Side-chain changes in a minibinder against a DUF721 domain-containing protein

Target, a DUF721 domain-containing protein from Bacteroidota (possibly one domain of it): MEHNLKDSIKAFLKANNLEEKLMEVRIKACWEKLMGNGITQHTTSIVLRNGKLYLTFDSAALKQELTYSKSKVIEMMNKDLGEEAVNEIIIR

Starting binder, 87 residues: SFTKDGVTIDWSNVRIRIRGDDIDVRAEFRLTDRRGRTRRYEFVMTLRGNRLRIRITRIYPSGSRRVVRDRTFDINHFPDEPLNIVV

The site begins with the target's N-terminal strand, Met1 to Asn4, which pairs with the binder's last strand. The target's helices then present a hydrophobic face, including Leu5, Ile9, Phe12, Leu13, Leu18 and Leu22, to the binder's strands. At the edges, binder Lys4 forms a salt bridge with target Asp7, binder Asp21 pairs with target Lys21 and Lys28, and a long binder loop passes target Arg26 and Lys6.

All structures and binding outcomes here come from computation, and none has been measured. Each round makes its changes to the binder, starting from the best design so far.

1. Would you estimate that F2H with I18M improves, impairs or maintains binding? Result: It likely maintains predicted binding, and the starting design stays. The binder's His2 still lies against target Asp7 and Ser8, though it gives up the contact Phe2 has with Ala11. Binder Met18, like the isoleucine before it, only grazes target Leu18 and Lys21.

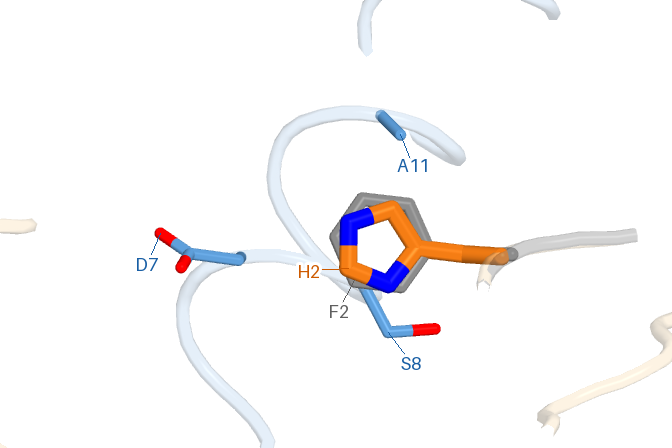
F2H beside target Asp7, Ser8 and Ala11, with the old side chain gray, the new one orange and target residues blue. Dashes in these pictures mark polar contacts in a single prediction; the text counts only contacts that most of the models share.

2. What would you expect if D80Y and I85N were applied to the binder? Result: Expect roughly unchanged binding, so neither is kept. Binder Tyr80 loses a marginal contact with target Lys6. Binder Asn85 gives up both backbone pairing with target His3 and packing against Leu5. New contacts from binder Phe2 and Lys4 to target Asn4 may compensate.

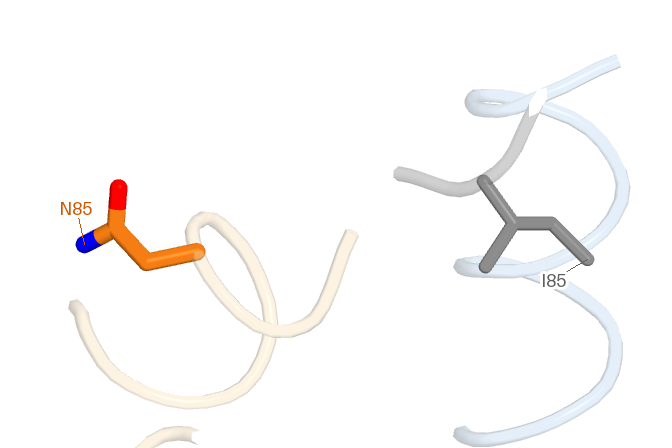
I85N, with the old binder laid onto the new pose and no target residue near enough to draw.

3. Does W11H with I85Y reduce binding to the target? Result: Yes, it reduces predicted binding. Binder Trp11 hydrogen-bonds to target Ser8 and covers Ile9 and Phe12, whereas the smaller histidine reaches only Phe12. Binder Tyr85 stays against target Leu5, but backbone bonds from binder positions 83 and 85 disappear. Either reduced hydrophobic cover or looser strand pairing could be responsible.

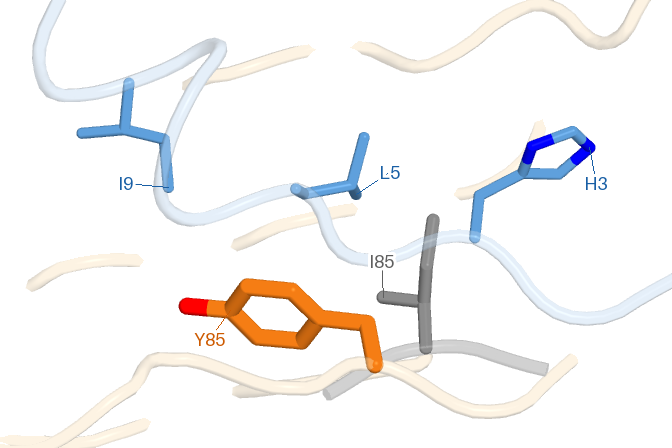
I85Y with target His3, Leu5 and Ile9.

4. Does the A27M, N84D variant bind less or more avidly than the best design so far? Result: Less avidly, the model predicts. Binder Asp84 gains hydrogen bonding to target Asn4 but places a negative charge near target Glu2. Binder Met27 still meets target Phe12, and its bulk may disturb its neighbours, since binder Phe43 leaves that ring and binder Trp11 leaves target Ser8 and Ile9.

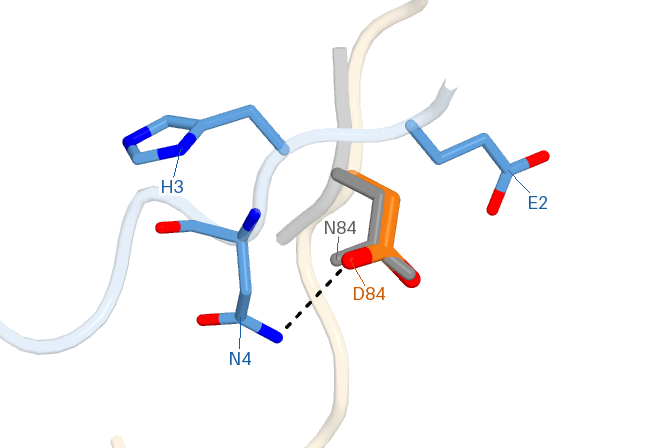
N84D with target Glu2, His3 and Asn4.

5. Do F2Y, I9V and V86R together improve, impair or maintain binding? Result: They are predicted to maintain it, and are not carried forward. Binder Tyr2 keeps target Asp7 and Ser8 while losing Ala11, and binder Val9 still rests on Ser8. Binder position 86 remains at the fringe of target Met1 and Glu2. The hydrogen bond from binder Trp11 to target Ser8 disappears, suggesting that it is dispensable.

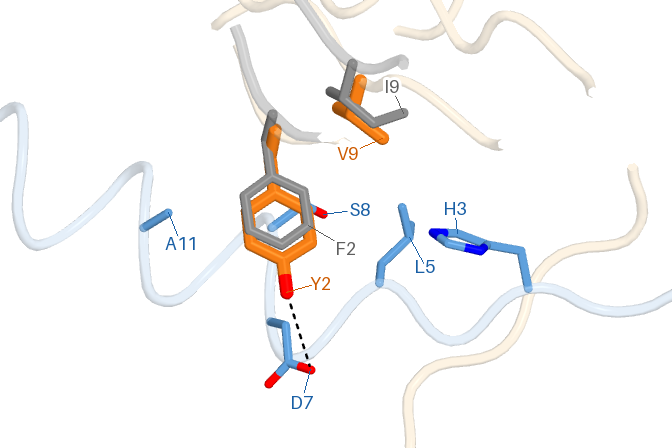
F2Y and I9V with target His3, Leu5, Asp7, Ser8 and Ala11.

6. What would you expect from F2Q, W11N and V86L? Result: Expect weaker binding. Polar side chains replace aromatic ones, leaving binder Gln2 only brushing target His3, Ser8 and Ala11, and binder Asn11 scarcely reaching target Phe12. Binder Leu86 makes no lasting contact, and the salt bridge to target Asp7 goes. As in round 3, removing the tryptophan may uncover part of the hydrophobic face.

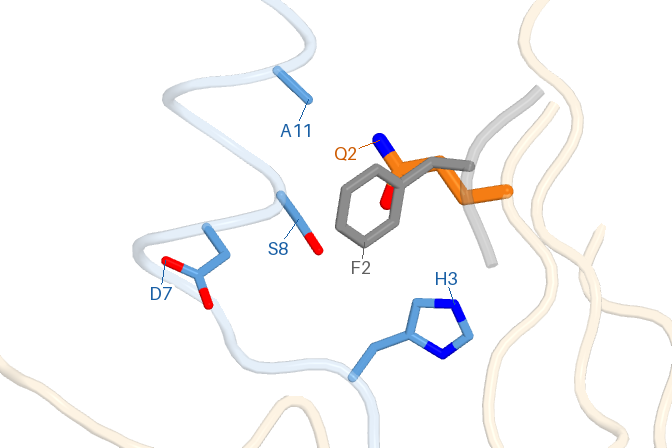
F2Q with target His3, Asp7, Ser8 and Ala11.

7. Do P79G and I85P reduce binding? Result: Yes, computed binding falls. Binder Gly79 keeps a backbone bond to target Lys6 but has no ring to lay against Arg26. Binder Pro85 still touches target Leu5 but lacks an amide hydrogen and no longer pairs with His3. Round 2 tolerates losing that pairing, so proline's constrained backbone or a more flexible loop at glycine may matter more.

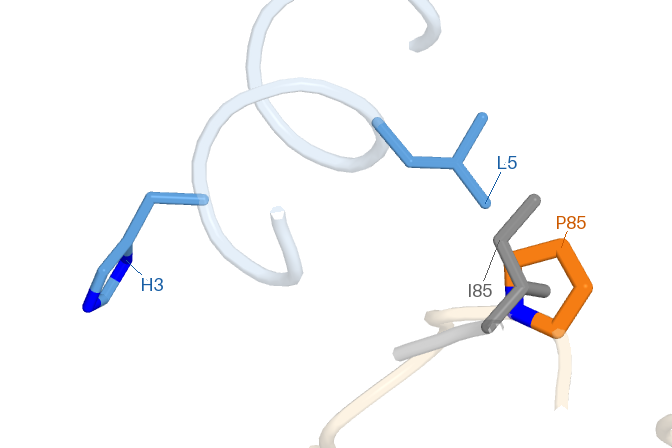
I85P with target His3 and Leu5.

8. Does the I23V, V25E variant bind less or more avidly than the best design so far? Result: More avidly, by prediction, and both changes are carried forward. The shorter binder Val23 withdraws from target Lys21 and Leu22, while binder Glu25 lies against target Phe12 as the valine does. Binder Asp21 now packs against target Lys28 but also approaches the like-charged Glu24. These contacts do not readily explain the gain.

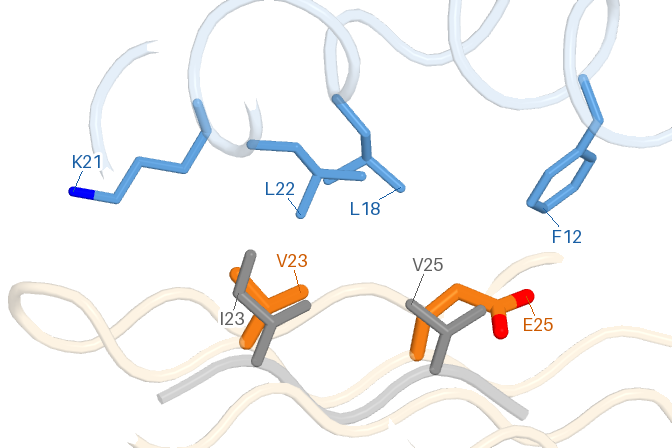
I23V and V25E with target Phe12, Leu18, Lys21 and Leu22.

9. Would you estimate that I9A with L52K improves, impairs or maintains binding? Result: It likely impairs modelled binding. Binder Ala9 hardly reaches target Ser8, which isoleucine and valine both cover, and binder Leu83 loses its backbone bond to target Asn4. Binder Lys52 stays at the margin of target Leu22, where a charge may suit the nonpolar surroundings poorly.

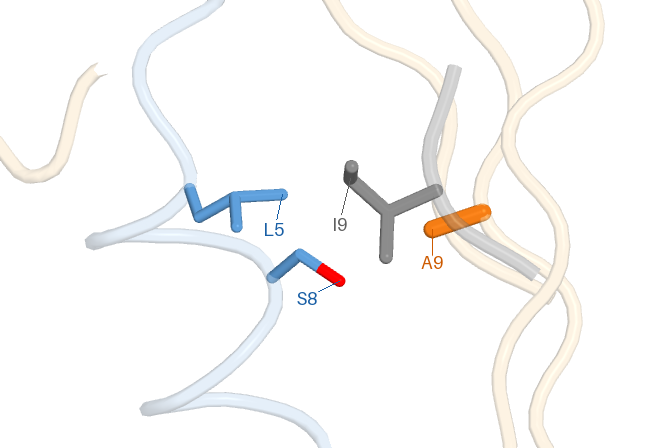
I9A with target Leu5 and Ser8.

10. What would you expect if V23I, N76I and F78W were applied? Result: Expect stronger binding, and this becomes the best design so far. Binder Asn76 only skims target Arg26, whereas Ile76 makes a backbone hydrogen bond to it and settles against target Ala29, Cys30, Lys33, Asp80 and Leu81. Binder Phe78 touches target Ile9 and Leu13; Trp78 keeps Leu13 and adds packing and a backbone bond at Lys6. The restored binder Ile23 meets target Leu18, Lys21 and Leu22. A broader buried surface plausibly explains the gain, though no single change can take the credit.

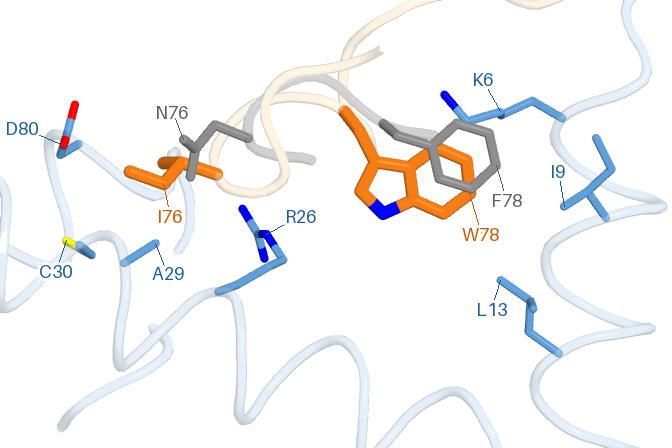
N76I and F78W with target Lys6, Ile9, Leu13, Arg26, Ala29, Cys30 and Asp80.

11. Does F43D with G49N reduce binding? Result: No, it increases predicted binding, and both changes are kept. Binder Phe43 lies on target Ile9 and Phe12, and binder Gly49 grazes target Val25, yet neither replacement holds a contact. Instead, binder Met45 extends to target Ile9 and Phe12, and binder Ile54 also reaches that Ile9. Removing the ring may let these neighbours fit better, although the round does not separate the changes.

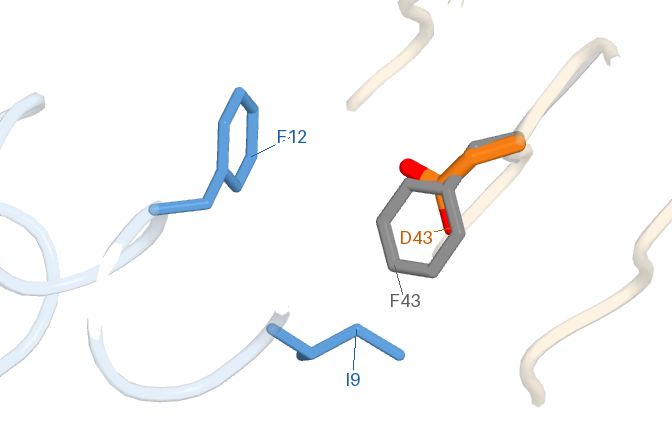
F43D with target Ile9 and Phe12.

12. Does the A27V, W78D variant bind less or more avidly than the best design so far? Result: Far less avidly in the model. Binder Trp78 by now spans target Lys6, Ile9, Leu13 and Leu22. Aspartate holds none of them, and the binder shifts on the target. Binder Val27 retains contact with target Phe12, so the likelier cause is a small charged group replacing a large ring at a hydrophobic patch.

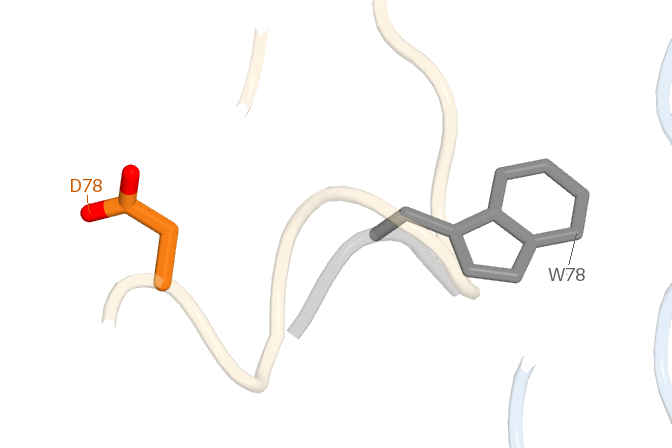
W78D, with the old binder laid onto the new pose and no target residue near enough to draw.

13. Do F2M and I76R improve, impair or maintain binding? Result: They are predicted to impair it greatly. Binder Arg76 abandons the patch around target Ala29, Cys30 and Leu81 and barely reaches Arg26, whose positive charge may repel it. Binder Met2 loses only target Ala11, a loss tolerated in rounds 1 and 5, which points toward position 76.

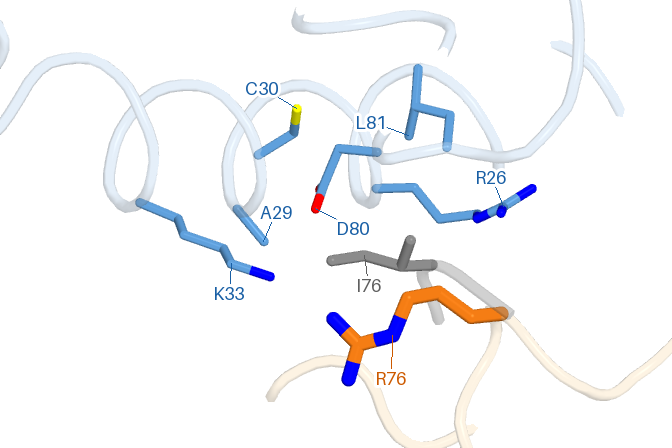
I76R with target Arg26, Ala29, Cys30, Lys33, Asp80 and Leu81.

14. What would you expect from M45L and P79Y? Result: Expect weaker binding. Binder Met45 stretches across target Ile9, Phe12 and Leu13, while the branched leucine only brushes Leu13, suggesting that reach and flexibility matter here. Binder Tyr79 keeps a backbone bond to target Lys10 and packs there, but like glycine in round 7 it loses proline's contact with target Arg26.

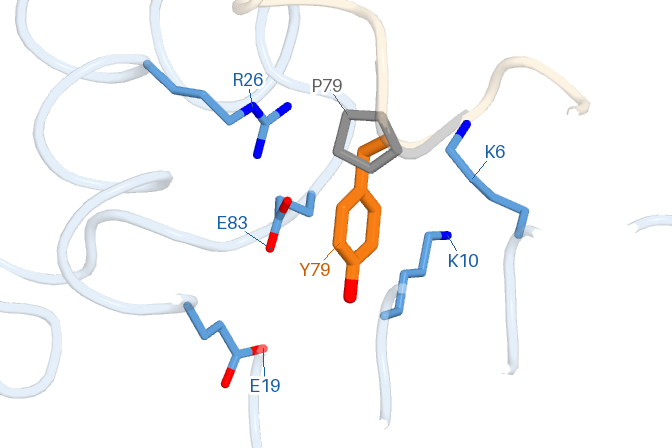
P79Y with target Lys6, Lys10, Glu19, Arg26 and Glu83.

15. Do I9N, I18W and L31V reduce binding? Result: Yes, predicted binding drops sharply. Binder Asn9 adds hydrogen bonds to target His3 and Ser8, binder Trp18 reaches target Lys21 as well as Leu18, and binder position 31 stays peripheral. However, binder Trp11 loses target Ser8 and Ile9, and binder Gly20 loses its backbone bond to target Lys21. The new contacts may not repay the cost of burying a polar group and unsettling neighbours.

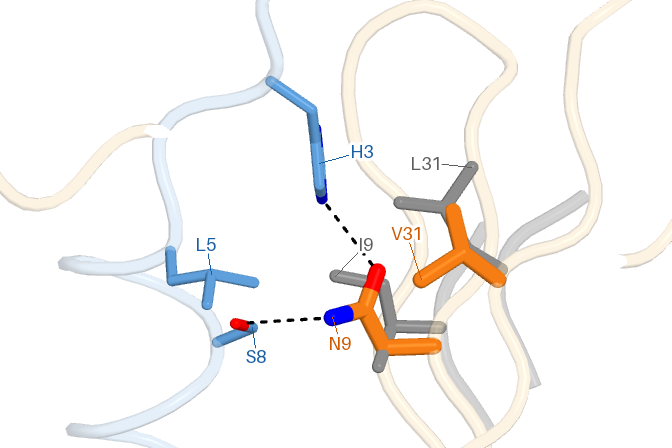
I9N and L31V with target His3, Leu5 and Ser8.

16. Does the H77E, P82I variant bind less or more avidly than the best design so far? Result: Far less avidly, as computed. Binder His77 hydrogen-bonds to target Asp80; glutamate loses that bond and is probably repelled by the acid. Binder Pro82 has only glancing contact with target Asn4 and Lys6, and Ile82 has none that lasts, but the proline may help shape the loop. Binder Pro79 also loses its backbone bond to target Lys10.

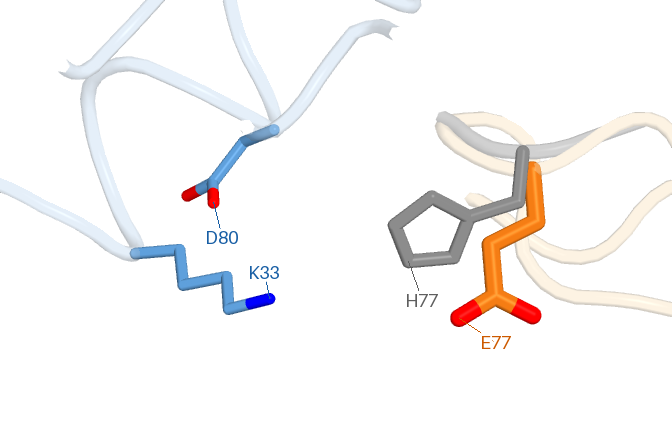
H77E with target Lys33 and Asp80.

17. Would you estimate that K4L, V14M and I75T improve, impair or maintain binding? Result: They likely impair it, by a large predicted margin. Binder Leu4 cannot form lysine's salt bridge with target Asp7. Binder Thr75 keeps the backbone bond to target Arg26 but loses isoleucine's packing against target Val25 and Arg26. Binder Met14 still meets target Phe12, making the other changes the stronger suspects.

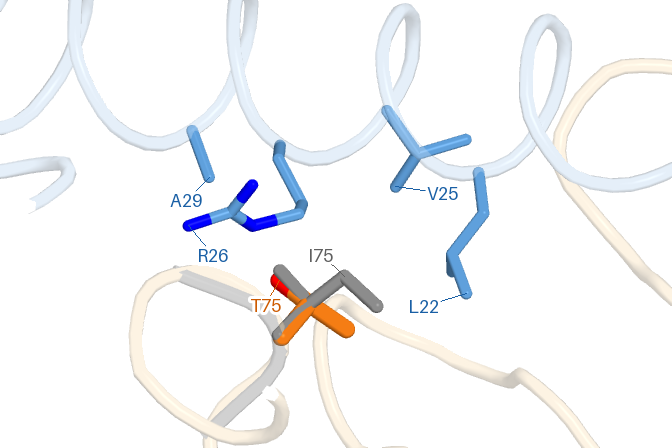
I75T with target Leu22, Val25, Arg26 and Ala29.

18. What would you expect if E25A and L83A were applied? Result: Expect weaker binding. Binder Ala25 no longer reaches target Phe12. Binder Ala83 preserves backbone pairing with target Leu5 but loses the packing there and the bond to Asn4, while binder Trp78 lets go of target Lys6. The short side chains probably leave gaps in the interface.

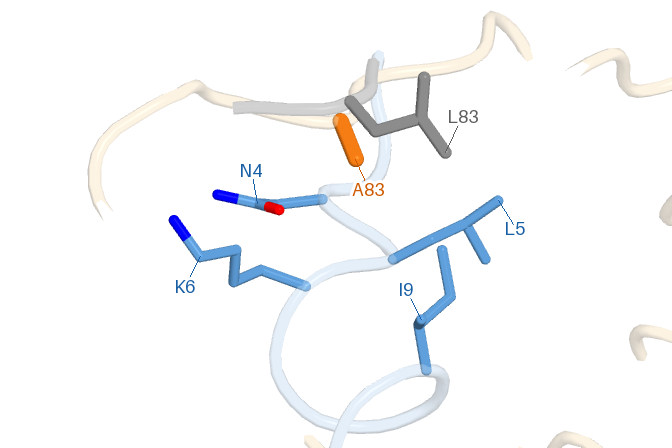
L83A with target Asn4, Leu5, Lys6 and Ile9.

The best design overall comes from round 11 and carries V25E, F43D, G49N, N76I and F78W. It is predicted to bind far better than the start, with a confidently modelled interface.

Final binder: SFTKDGVTIDWSNVRIRIRGDDIDERAEFRLTDRRGRTRRYEDVMTLRNNRLRIRITRIYPSGSRRVVRDRTFDIIHWPDEPLNIVV

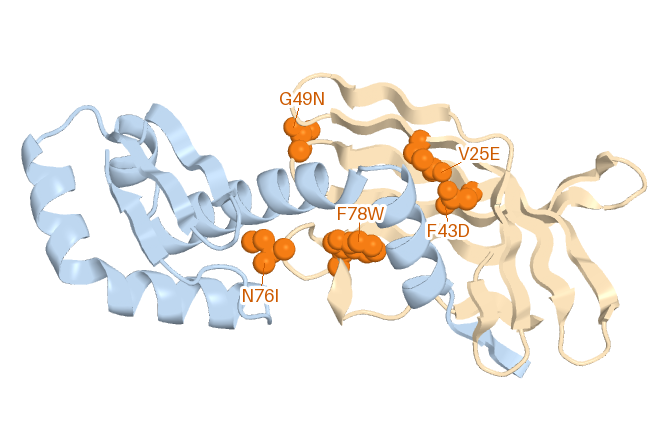
The final complex, with the target pale blue, the binder pale orange and side chains that differ from the start as orange spheres.

What does this target want from a binder? Every round combines changes, so preferences at single positions are inferences. The predictions favor broad nonpolar cover of target Ile9, Phe12, Leu13 and Leu22, supplied by binder Trp11, Trp78 and a flexible Met45. In the binder's long loop, they favor Ile75 against target Val25 and Arg26, Ile76 against target Ala29, Cys30 and Leu81, a hydrogen-bonding His77 beside target Asp80, and prolines at 79 and 82.

Near the target's N terminus, the predictions favor a positive binder Lys4 opposite target Asp7, isoleucine or valine at binder position 9, and binder Leu83 against target Leu5 with its backbone pairing intact. Binder position 2 tolerates histidine or tyrosine, and the favored design has acids at 25 and 43, so charge is not excluded everywhere. The predictions argue against aspartate at binder position 78, arginine at 76, acids facing target Glu2 or Asp80, and smaller or more polar replacements that give up packing at binder positions 11, 75 and 83.